# An antibody Fv against a helix-turn-helix regulator

The target was a helix-turn-helix transcriptional regulator from Eubacteriales.

Target sequence: MISYKPLWKLLIDHNMTKTDLQRAIKCSSNTIGKMTRGETISMKNLIEICELFNCQLSDIAIIENDKKIIEND

Starting Fv, numbered sequentially along each chain: VH: QVQLVESGGGVVQPGRSLRLSCAASGFTFSSYRMHWVRQAPGKGLEWVALIYAISGSTYYSDSVKGRFTISRDNSKNTLYLQLKSLRPDDTAVYYCVGNLQFYSPILEVHWGQGTLVTVSS VL: DIQMTQSPSSLSASIGDRVTITCRASRHIRKGLNWYQHKPGRAPKLLIYEASKLQAGVPSRFSGSGSGTDFTFTISSLQPEDFATYYCQQDDLPPDAFGGGTKVDIK

Predicted complex (target, then binder):
């Protein structure tokens, strides 16, 4: 399971919506939907996000066990 | 030895076009996000545009959006700025600037010495 | 888009004085703020990055602090070579922006 929670926290820190991200990296609404559902997206889109925020891949997505999601603080 | 050398500046009439080039050497150009920064006579520094190293995504200041185009050719270690529909207030020294991506973003910053663009009748 | 308000626009100071310059961002930029020194006829020189980190080869009399929207740059004891124009610059998210500059002149 892929979690984009790190990315969603970055958006909040930058006062950005998911729509603002879509416009900034010029991706489809389906790409935003995939991230919202924890699905895979293209490496190109991941790189565009990393360049925008000057961060690494691990700063925008993590791989989680379903049990760890339940332990969310 | 790191170098960024701008060229293509000159005197041009309003409404005309110019293309600036910036030749890079002494560092891995393809790892650097690149910018153009300008300074009008008697004014402060103004950021103009940037292009990312990997994706090639571009961003522009509102003052030049729609008129200027930043591009790069990593195989030639060259950054470009196409200036169209030039106005007198585009008169400035144009600097080529590069900084290394994915580290502390300014740890490795390189500036050229600039090229003068003069837009006048 | 983002506005960087730098203050003061100019100041006069003597050698040995403590100089303080402020910069305010129109949106939160975390620590994505840099300080440059610019002397006529030369390319700008990076002094401080990530709000407070001293660039290699820069004297320790230069310092920076702040995060979010309010940032401060300080020269603890002004030297003859420090008479220049200083700029803050945001690079958190594009578009980037410079402050209006602060000219530091000899008194």
């Amino acid at each position: 399971m892929i979690s984009y929670k790190p990315l969603w926290k970055l958006l909040i820190d930058h006062n950005m919506t998911k729509t603002d991200l879509q416009r900034a990296i010029k991706c489809s609404s389906n790409t935003i939907g995939k991230m919202t559902r924890g699905e895979t997206i293209s490496m190109k889109n991941l790189i565009e996000i990393c360049e925008l925020f000057n961060c690494q891949l691990s700063d925008i997505a993590i791989i989680e066990n379903d049990k760890k999601i339940i332990e969310n603080d | 030895q790191v170098q960024l050398v701008e060229s293509g500046g000159g005197v041009v009439q309003p409404g005309r076009s110019l293309r600036l080039s910036c030749a890079a050497s002494g560092f891995t150009f393809s790892s650097y996000r690149m910018h153009w920064v300008r300074q009008a006579p008697g004014k402060g520094l103004e950021w103009v545009a940037l292009i990312y190293a990997i994706s090639g995504s571009t961003y522009y200041s509102d003052s030049v959006k729609g008129r200027f185009t930043i591009s790069r050719d990593n195989s030639k270690n060259t950054l470009y700025l196409q200036l169209k529909s030039l106005r007198p207030d585009d008169t400035a020294v144009y600097y080529c600037v590069g900084n290394l991506q994915f580290y502390s973003p300014i740890l490795e910053v390189h500036w050229g010495q600039g090229t003068l663009v003069t837009v006048s009748s | 888009d983002i506005q960087m308000t730098q203050s003061p626009s100019s100041l006069s100071a003597s050698i040995g004085d403590r100089v303080t310059i402020t910069c305010r961002a129109s949106r939160h930029i975390r620590k994505g703020l840099n300080w440059y020194q610019h002397k006529p006829g030369r390319a700008p020189k990076l002094l401080i990055y990530e709000a407070s980190k001293l660039q290699a080869g820069v004297p320790s009399r230069f310092s920076g602090s702040g995060s979010g929207t309010d940032f401060t740059f300080t020269i603890s004891s002004l030297q003859p070579e420090d008479f220049a124009t200083y700029y803050c610059q945001q690079d958190d998210l594009p578009p980037d922006a410079f402050g209006g500059g602060t000219k530091v002149d000899i008194k």

All structures and binding effects described here were computed, not measured.

## The heavy chain at target A24 and N54

The first mutant carried heavy Y59L in CDR-H2, where the tyrosine had hydrogen-bonded to the backbone of target A24. Predicted recognition of the target was about equal to that of the starting design, which remained the running best. Leucine only grazed target K26, while light R27 gained a hydrogen bond to the backbone of target H14. The tyrosine's bond appeared dispensable.

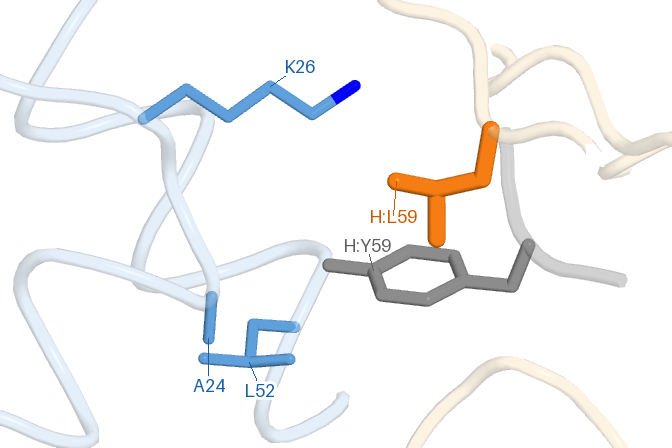
Heavy Y59L near target A24, K26 and L52, with the old side chain gray, the new one orange and target residues blue. In every panel, a dashed line is a polar contact in that particular model; the text follows the consensus of the predictions, so the two can differ.

Heavy S104R changed a CDR-H3 serine that had no steady contact with the target. Affinity was predicted to increase, and this mutant became the running best. The arginine made no steady contact either, so the contacts did not explain the gain.

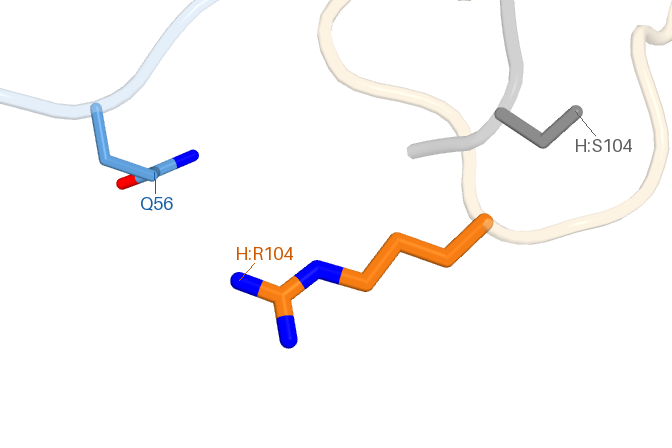
Heavy S104R near target Q56.

Heavy F102K came together with heavy R104N. The phenylalanine had rested against target C50, E51, N54 and C55, with a backbone hydrogen bond to N54, while the arginine had no regular partner. The model suggested that this mutant might well bind less tightly than the running best. Lysine touched only target N54, asparagine found no partner, and heavy Q101 lost its hydrogen bond to target E51. Losing the ring's broad packing was a plausible cause, but the helpful arginine had gone too.

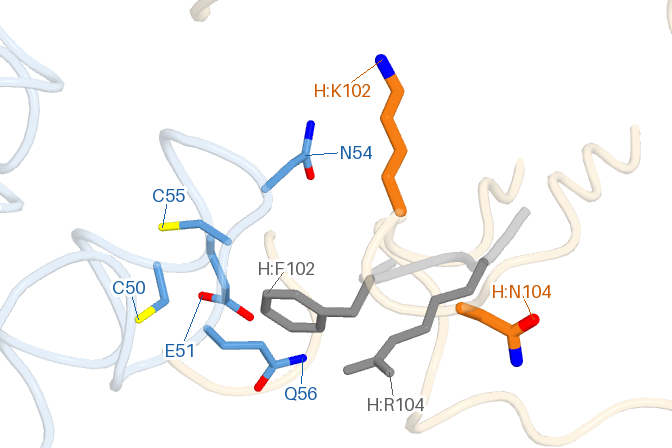
Heavy F102K and R104N with target C50, E51, N54, C55 and Q56.

## Around target H14 and the edges of CDR-H2

Heavy Y52N was paired with light R30H in CDR-L1. The tyrosine had lain against target E51, and the arginine against target D13 and H14. The modelled association seemed to hold, leaving the running best unchanged. Asparagine still touched target E51, and histidine met target H14 while hydrogen-bonding to the D13 backbone. Heavy Q101 shifted its bond to the backbone of target E51, where heavy R33 joined it. Both replacements may have preserved enough contact, although opposing effects could have cancelled.

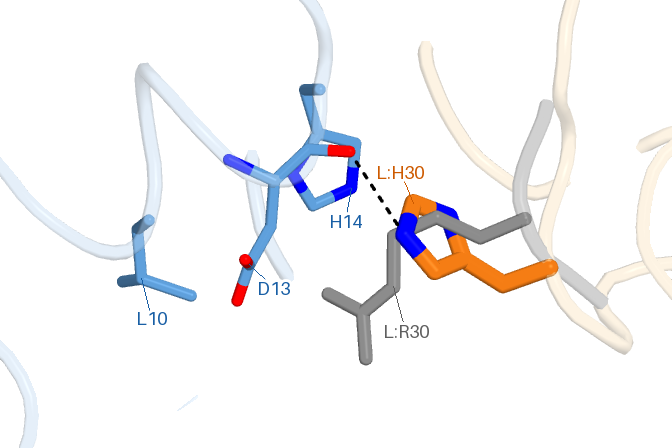
Light R30H with target L10, D13 and H14.

Heavy Y59W replaced the tyrosine that leaned on target A24 and bonded to its backbone. Predicted binding was essentially untouched, and the edit was dropped. Tryptophan kept the packing without the bond, while heavy Q101 let go of target E51 and heavy F102 of target N54. As with leucine, the result suggested a tolerant position.

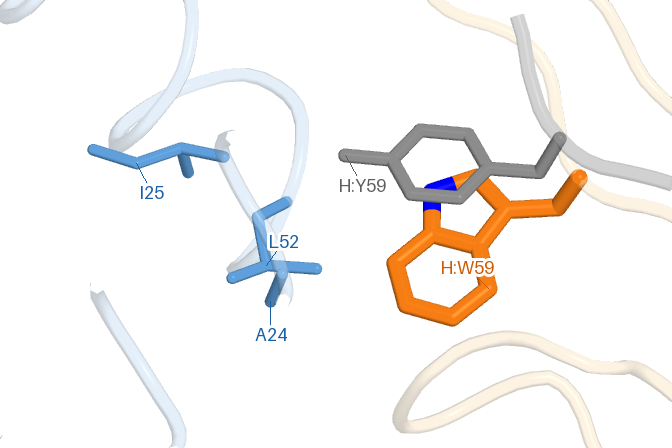
Heavy Y59W with target A24, I25 and L52.

Heavy S57K lengthened a CDR-H2 serine that had only brushed target E48. Predicted recognition was poorer than in the running best. Yet lysine formed a salt bridge with target E48, bonded to the I25 backbone and lay against I25, K26 and E48, while heavy Y59 also reached target K26. Stripping water from a charged group may have cost more than these contacts repaid.

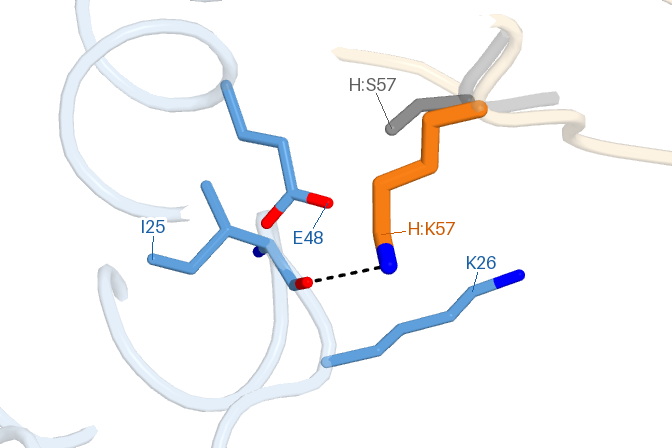
Heavy S57K with target I25, K26 and E48.

The next mutant combined heavy Y103S with light D92N in CDR-L3. The tyrosine had skimmed target N54, and the aspartate target H14 and L52. Affinity was expected to increase, and both edits entered the running best. Serine made no steady contact and asparagine kept the same faint ones, so the contacts offered no explanation. Neither edit could be credited alone.

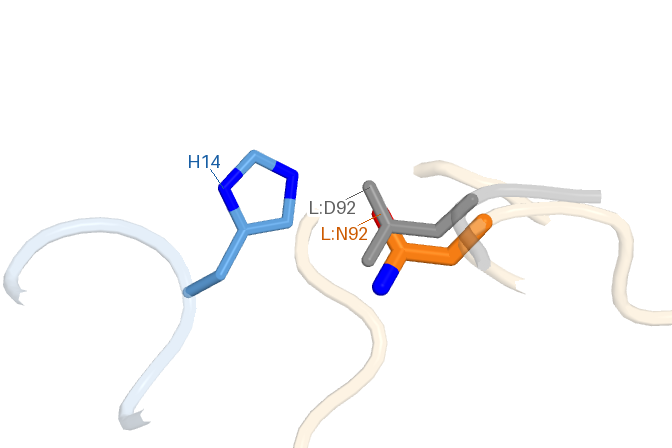
Light D92N beside target H14.

Heavy Y52F removed the hydroxyl from the ring lying against target E51. By prediction, this mutant might well bind as tightly as the running best, which stood. Phenylalanine touched target E51 and L52, and heavy R33 and the heavy A53 backbone gained hydrogen bonds to target E51. The hydroxyl evidently mattered little.

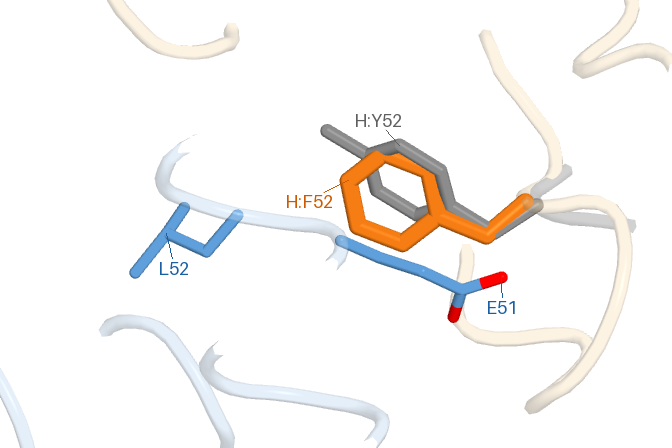
Heavy Y52F with target E51 and L52.

Heavy A53S added a hydroxyl to a residue in marginal contact with target E51. The computed association seemed to hold, and alanine was retained. Serine was just as peripheral, probably because its hydroxyl found no partner on the target.

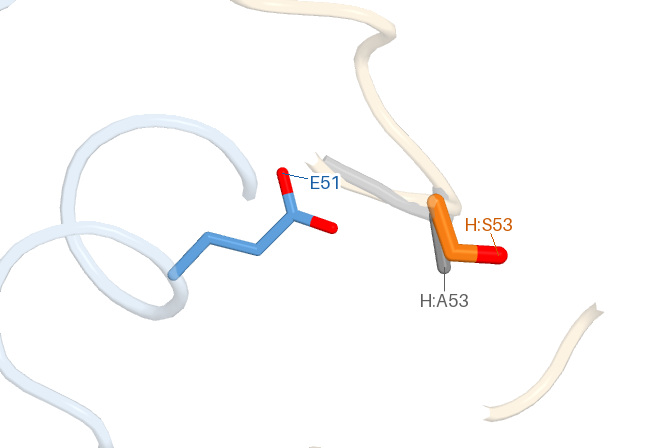
Heavy A53S beside target E51.

## CDR-H2 along target K44 to E51

Heavy I54Y was tried with heavy S57K. The isoleucine had covered target I47 and bonded through its backbone to target E51, while the serine scarcely reached target E48. Binding was predicted to be compromised. Tyrosine kept the backbone bond but lay against target E51 instead of I47. Lysine again met target I25, K26 and E48 and bonded to the I25 backbone, now without a salt bridge. Because heavy S57K had already been unfavorable alone, the tyrosine's share was unclear.

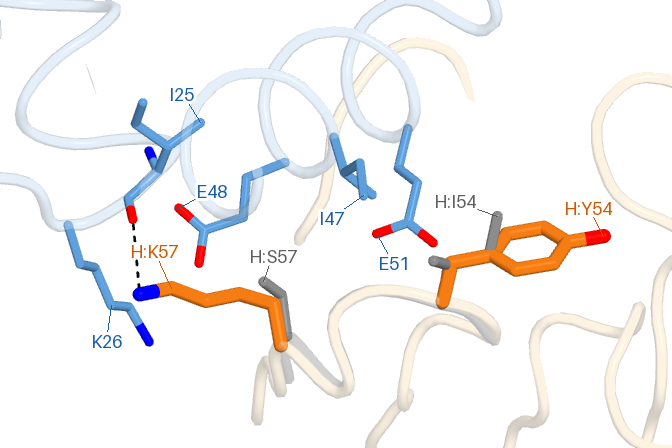
Heavy I54Y and S57K with target I25, K26, I47, E48 and E51.

Heavy S57D put an acid in place of that same serine at the fringe of target E48. Modelled recognition was poorer than in the running best. Aspartate pressed against target E48, and the like charges probably repelled. Charges of both signs had now fared badly here.

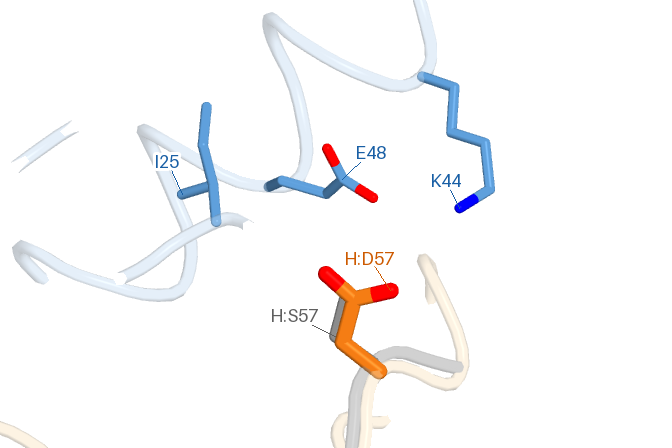
Heavy S57D with target I25, K44 and E48.

Heavy S55R replaced a serine that touched target E48 and hydrogen-bonded to target E51 through both backbone and side chain. Affinity was predicted to decrease. Arginine kept the backbone bond, spread over target K44, I47, E48 and E51, and formed a salt bridge with E48. Heavy A53, heavy S57 and light R30 gained contacts as well. However, the arginine's charge sat close to target K44, and that repulsion may have outweighed the additions.

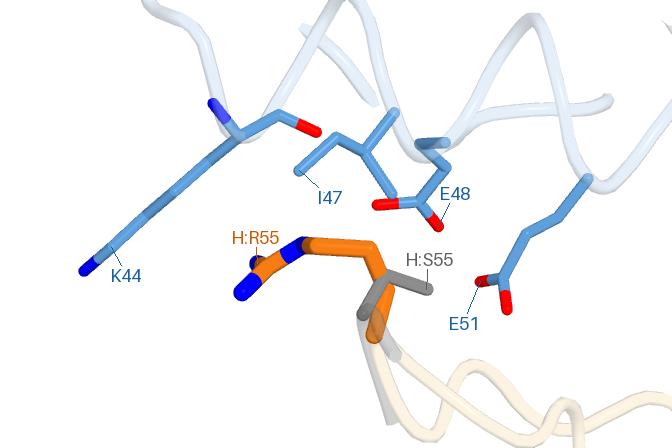
Heavy S55R with target K44, I47, E48 and E51.

Heavy T58N altered a residue whose backbone hydrogen-bonded to target K26. Taken alone, it was predicted to leave binding about as tight as in the running best, and it was not kept. Asparagine retained that bond and added one from its side chain, which perhaps merely replaced a bond to water.

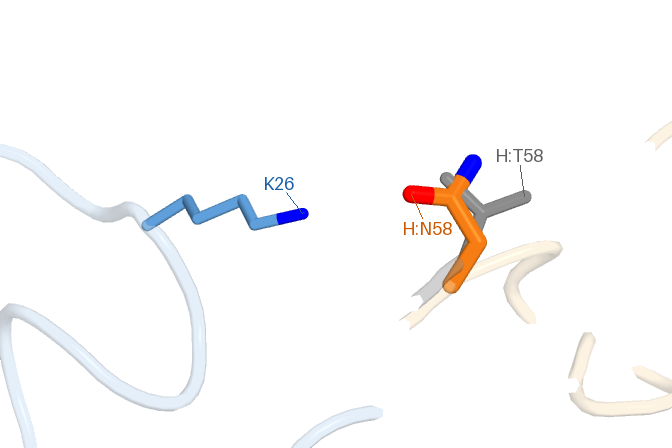
Heavy T58N with target K26.

Heavy S55V returned to the serine that touched target E48 and bonded to target E51. The predicted association seemed to hold, so serine stayed. Valine lost the side-chain bond but kept the backbone one and nestled against target K44, I47 and E48. Added packing may have compensated for the hydroxyl.

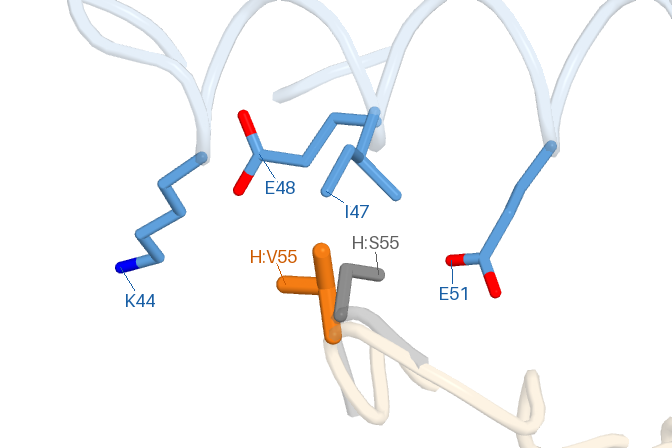
Heavy S55V with target K44, I47, E48 and E51.

Heavy S55E placed a carboxylate at the same site beside target E48 and E51. The model indicated that binding would probably be compromised. Glutamate kept the backbone bond and touched target K44, I47 and E48, but brought its negative charge close to E48. With target K44 and E48 both nearby, either charge apparently met a repelling neighbor, which serine and valine avoided.

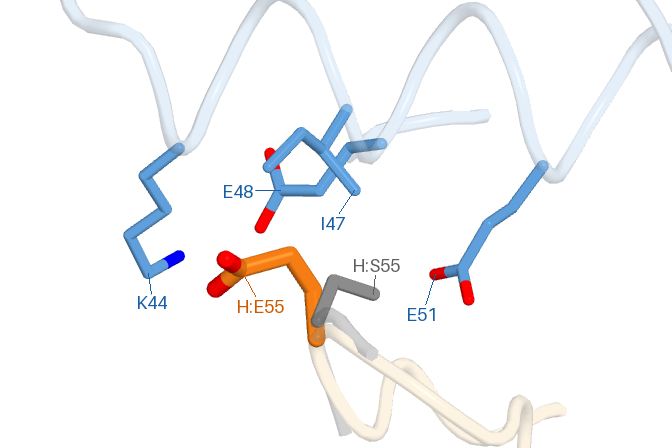
Heavy S55E with target K44, I47, E48 and E51.

## Target H14, I25 and I47

Light R30K exchanged the arginine resting on target H14 for another long, basic residue. Predicted recognition matched that of the running best, which was unchanged. Lysine lay against the same histidine, suggesting that the guanidinium group was not essential.

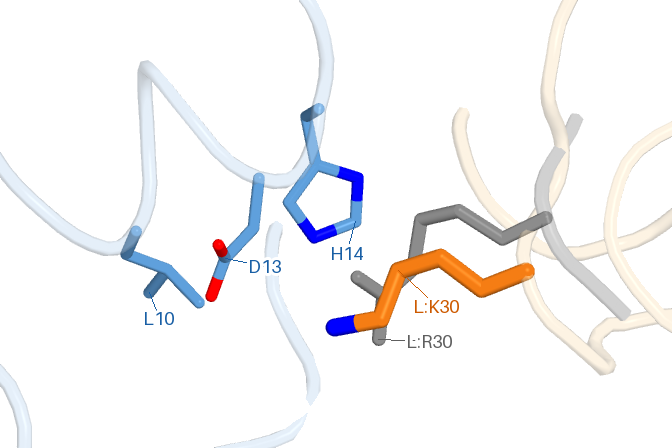
Light R30K with target L10, D13 and H14.

Heavy S57M replaced the serine that glanced off target E48. Affinity was predicted to increase, and this mutant became the running best. Methionine settled against target I25 and E48. Elsewhere, light R30 gained a hydrogen bond to target H14, and heavy T58 lost its bond to target K26. Methionine probably succeeded by reaching the nonpolar target I25, as lysine had, without bringing a charge into the interface.

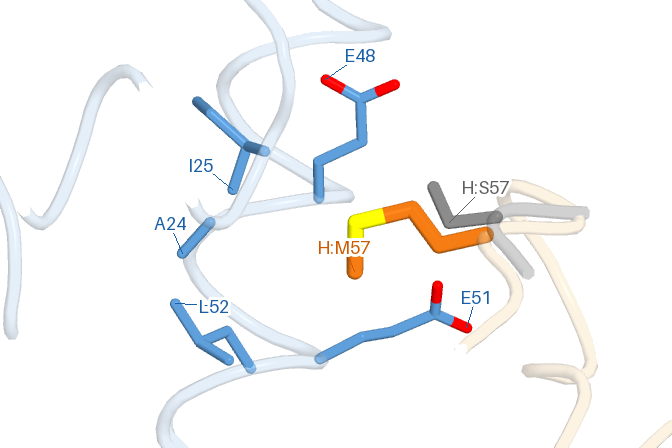
Heavy S57M with target A24, I25, E48, E51 and L52.

Heavy I54G was combined with heavy Q101N. The isoleucine had lain across target I47 and E51 with a backbone bond to E51, and the glutamine also bonded to target E51. By prediction, this mutant might well bind less tightly than the running best. Both hydrogen bonds survived, but glycine offered no packing. That loss, perhaps with a looser loop, was the likelier cause, although the edits were not separated.

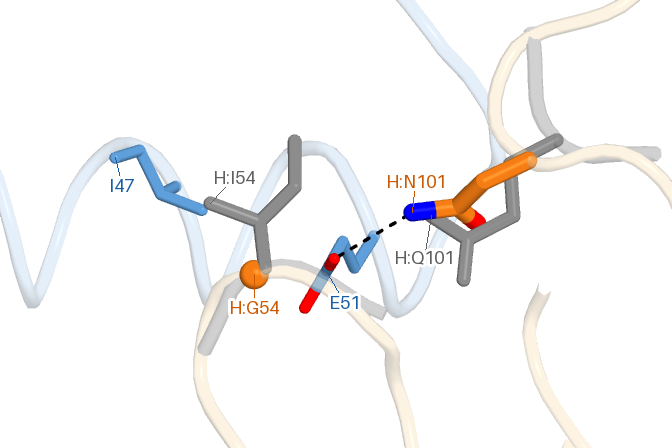
Heavy I54G and Q101N with target I47 and E51.

## What the target wants from a binder

The overall best design carried heavy S57M, Y103S and S104R with light D92N. Its modelled interface was confident, and its predicted binding was far better than that of the starting design.

Final sequence: VH: QVQLVESGGGVVQPGRSLRLSCAASGFTFSSYRMHWVRQAPGKGLEWVALIYAISGMTYYSDSVKGRFTISRDNSKNTLYLQLKSLRPDDTAVYYCVGNLQFSRPILEVHWGQGTLVTVSS VL: DIQMTQSPSSLSASIGDRVTITCRASRHIRKGLNWYQHKPGRAPKLLIYEASKLQAGVPSRFSGSGSGTDFTFTISSLQPEDFATYYCQQDNLPPDAFGGGTKVDIK

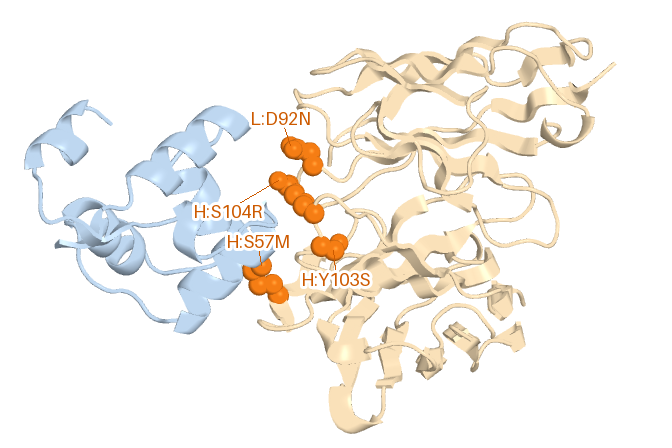
The whole final complex, with the target pale blue, the binder pale orange and side chains that differ from the start as orange spheres.

The predictions favored an interface centered on target E51, held by hydrogen bonds from heavy I54, S55 and Q101 and flanked by heavy Y52 and F102. They supported keeping an aromatic ring at heavy 102 against target C50, E51 and N54, and isoleucine at heavy 54 over target I47, although both were changed only in paired edits. Light L93 and P94, never varied, supplied nonpolar contact with target L52, and light L93 also reached target H14, M16 and F53.

Beside target E48, the predictions favored uncharged side chains: a small one such as serine or valine at heavy 55, and methionine reaching target I25 from heavy 57. Charges of either sign were best avoided at both positions, even when they formed a salt bridge. Arginine at heavy 104, which touched target N54 in the final model, was also favored, as was the pairing of heavy S103 with light N92, for reasons the contacts left unclear. Heavy 52, 53, 58 and 59 and light 30 tolerated the replacements tried, with no predicted gain.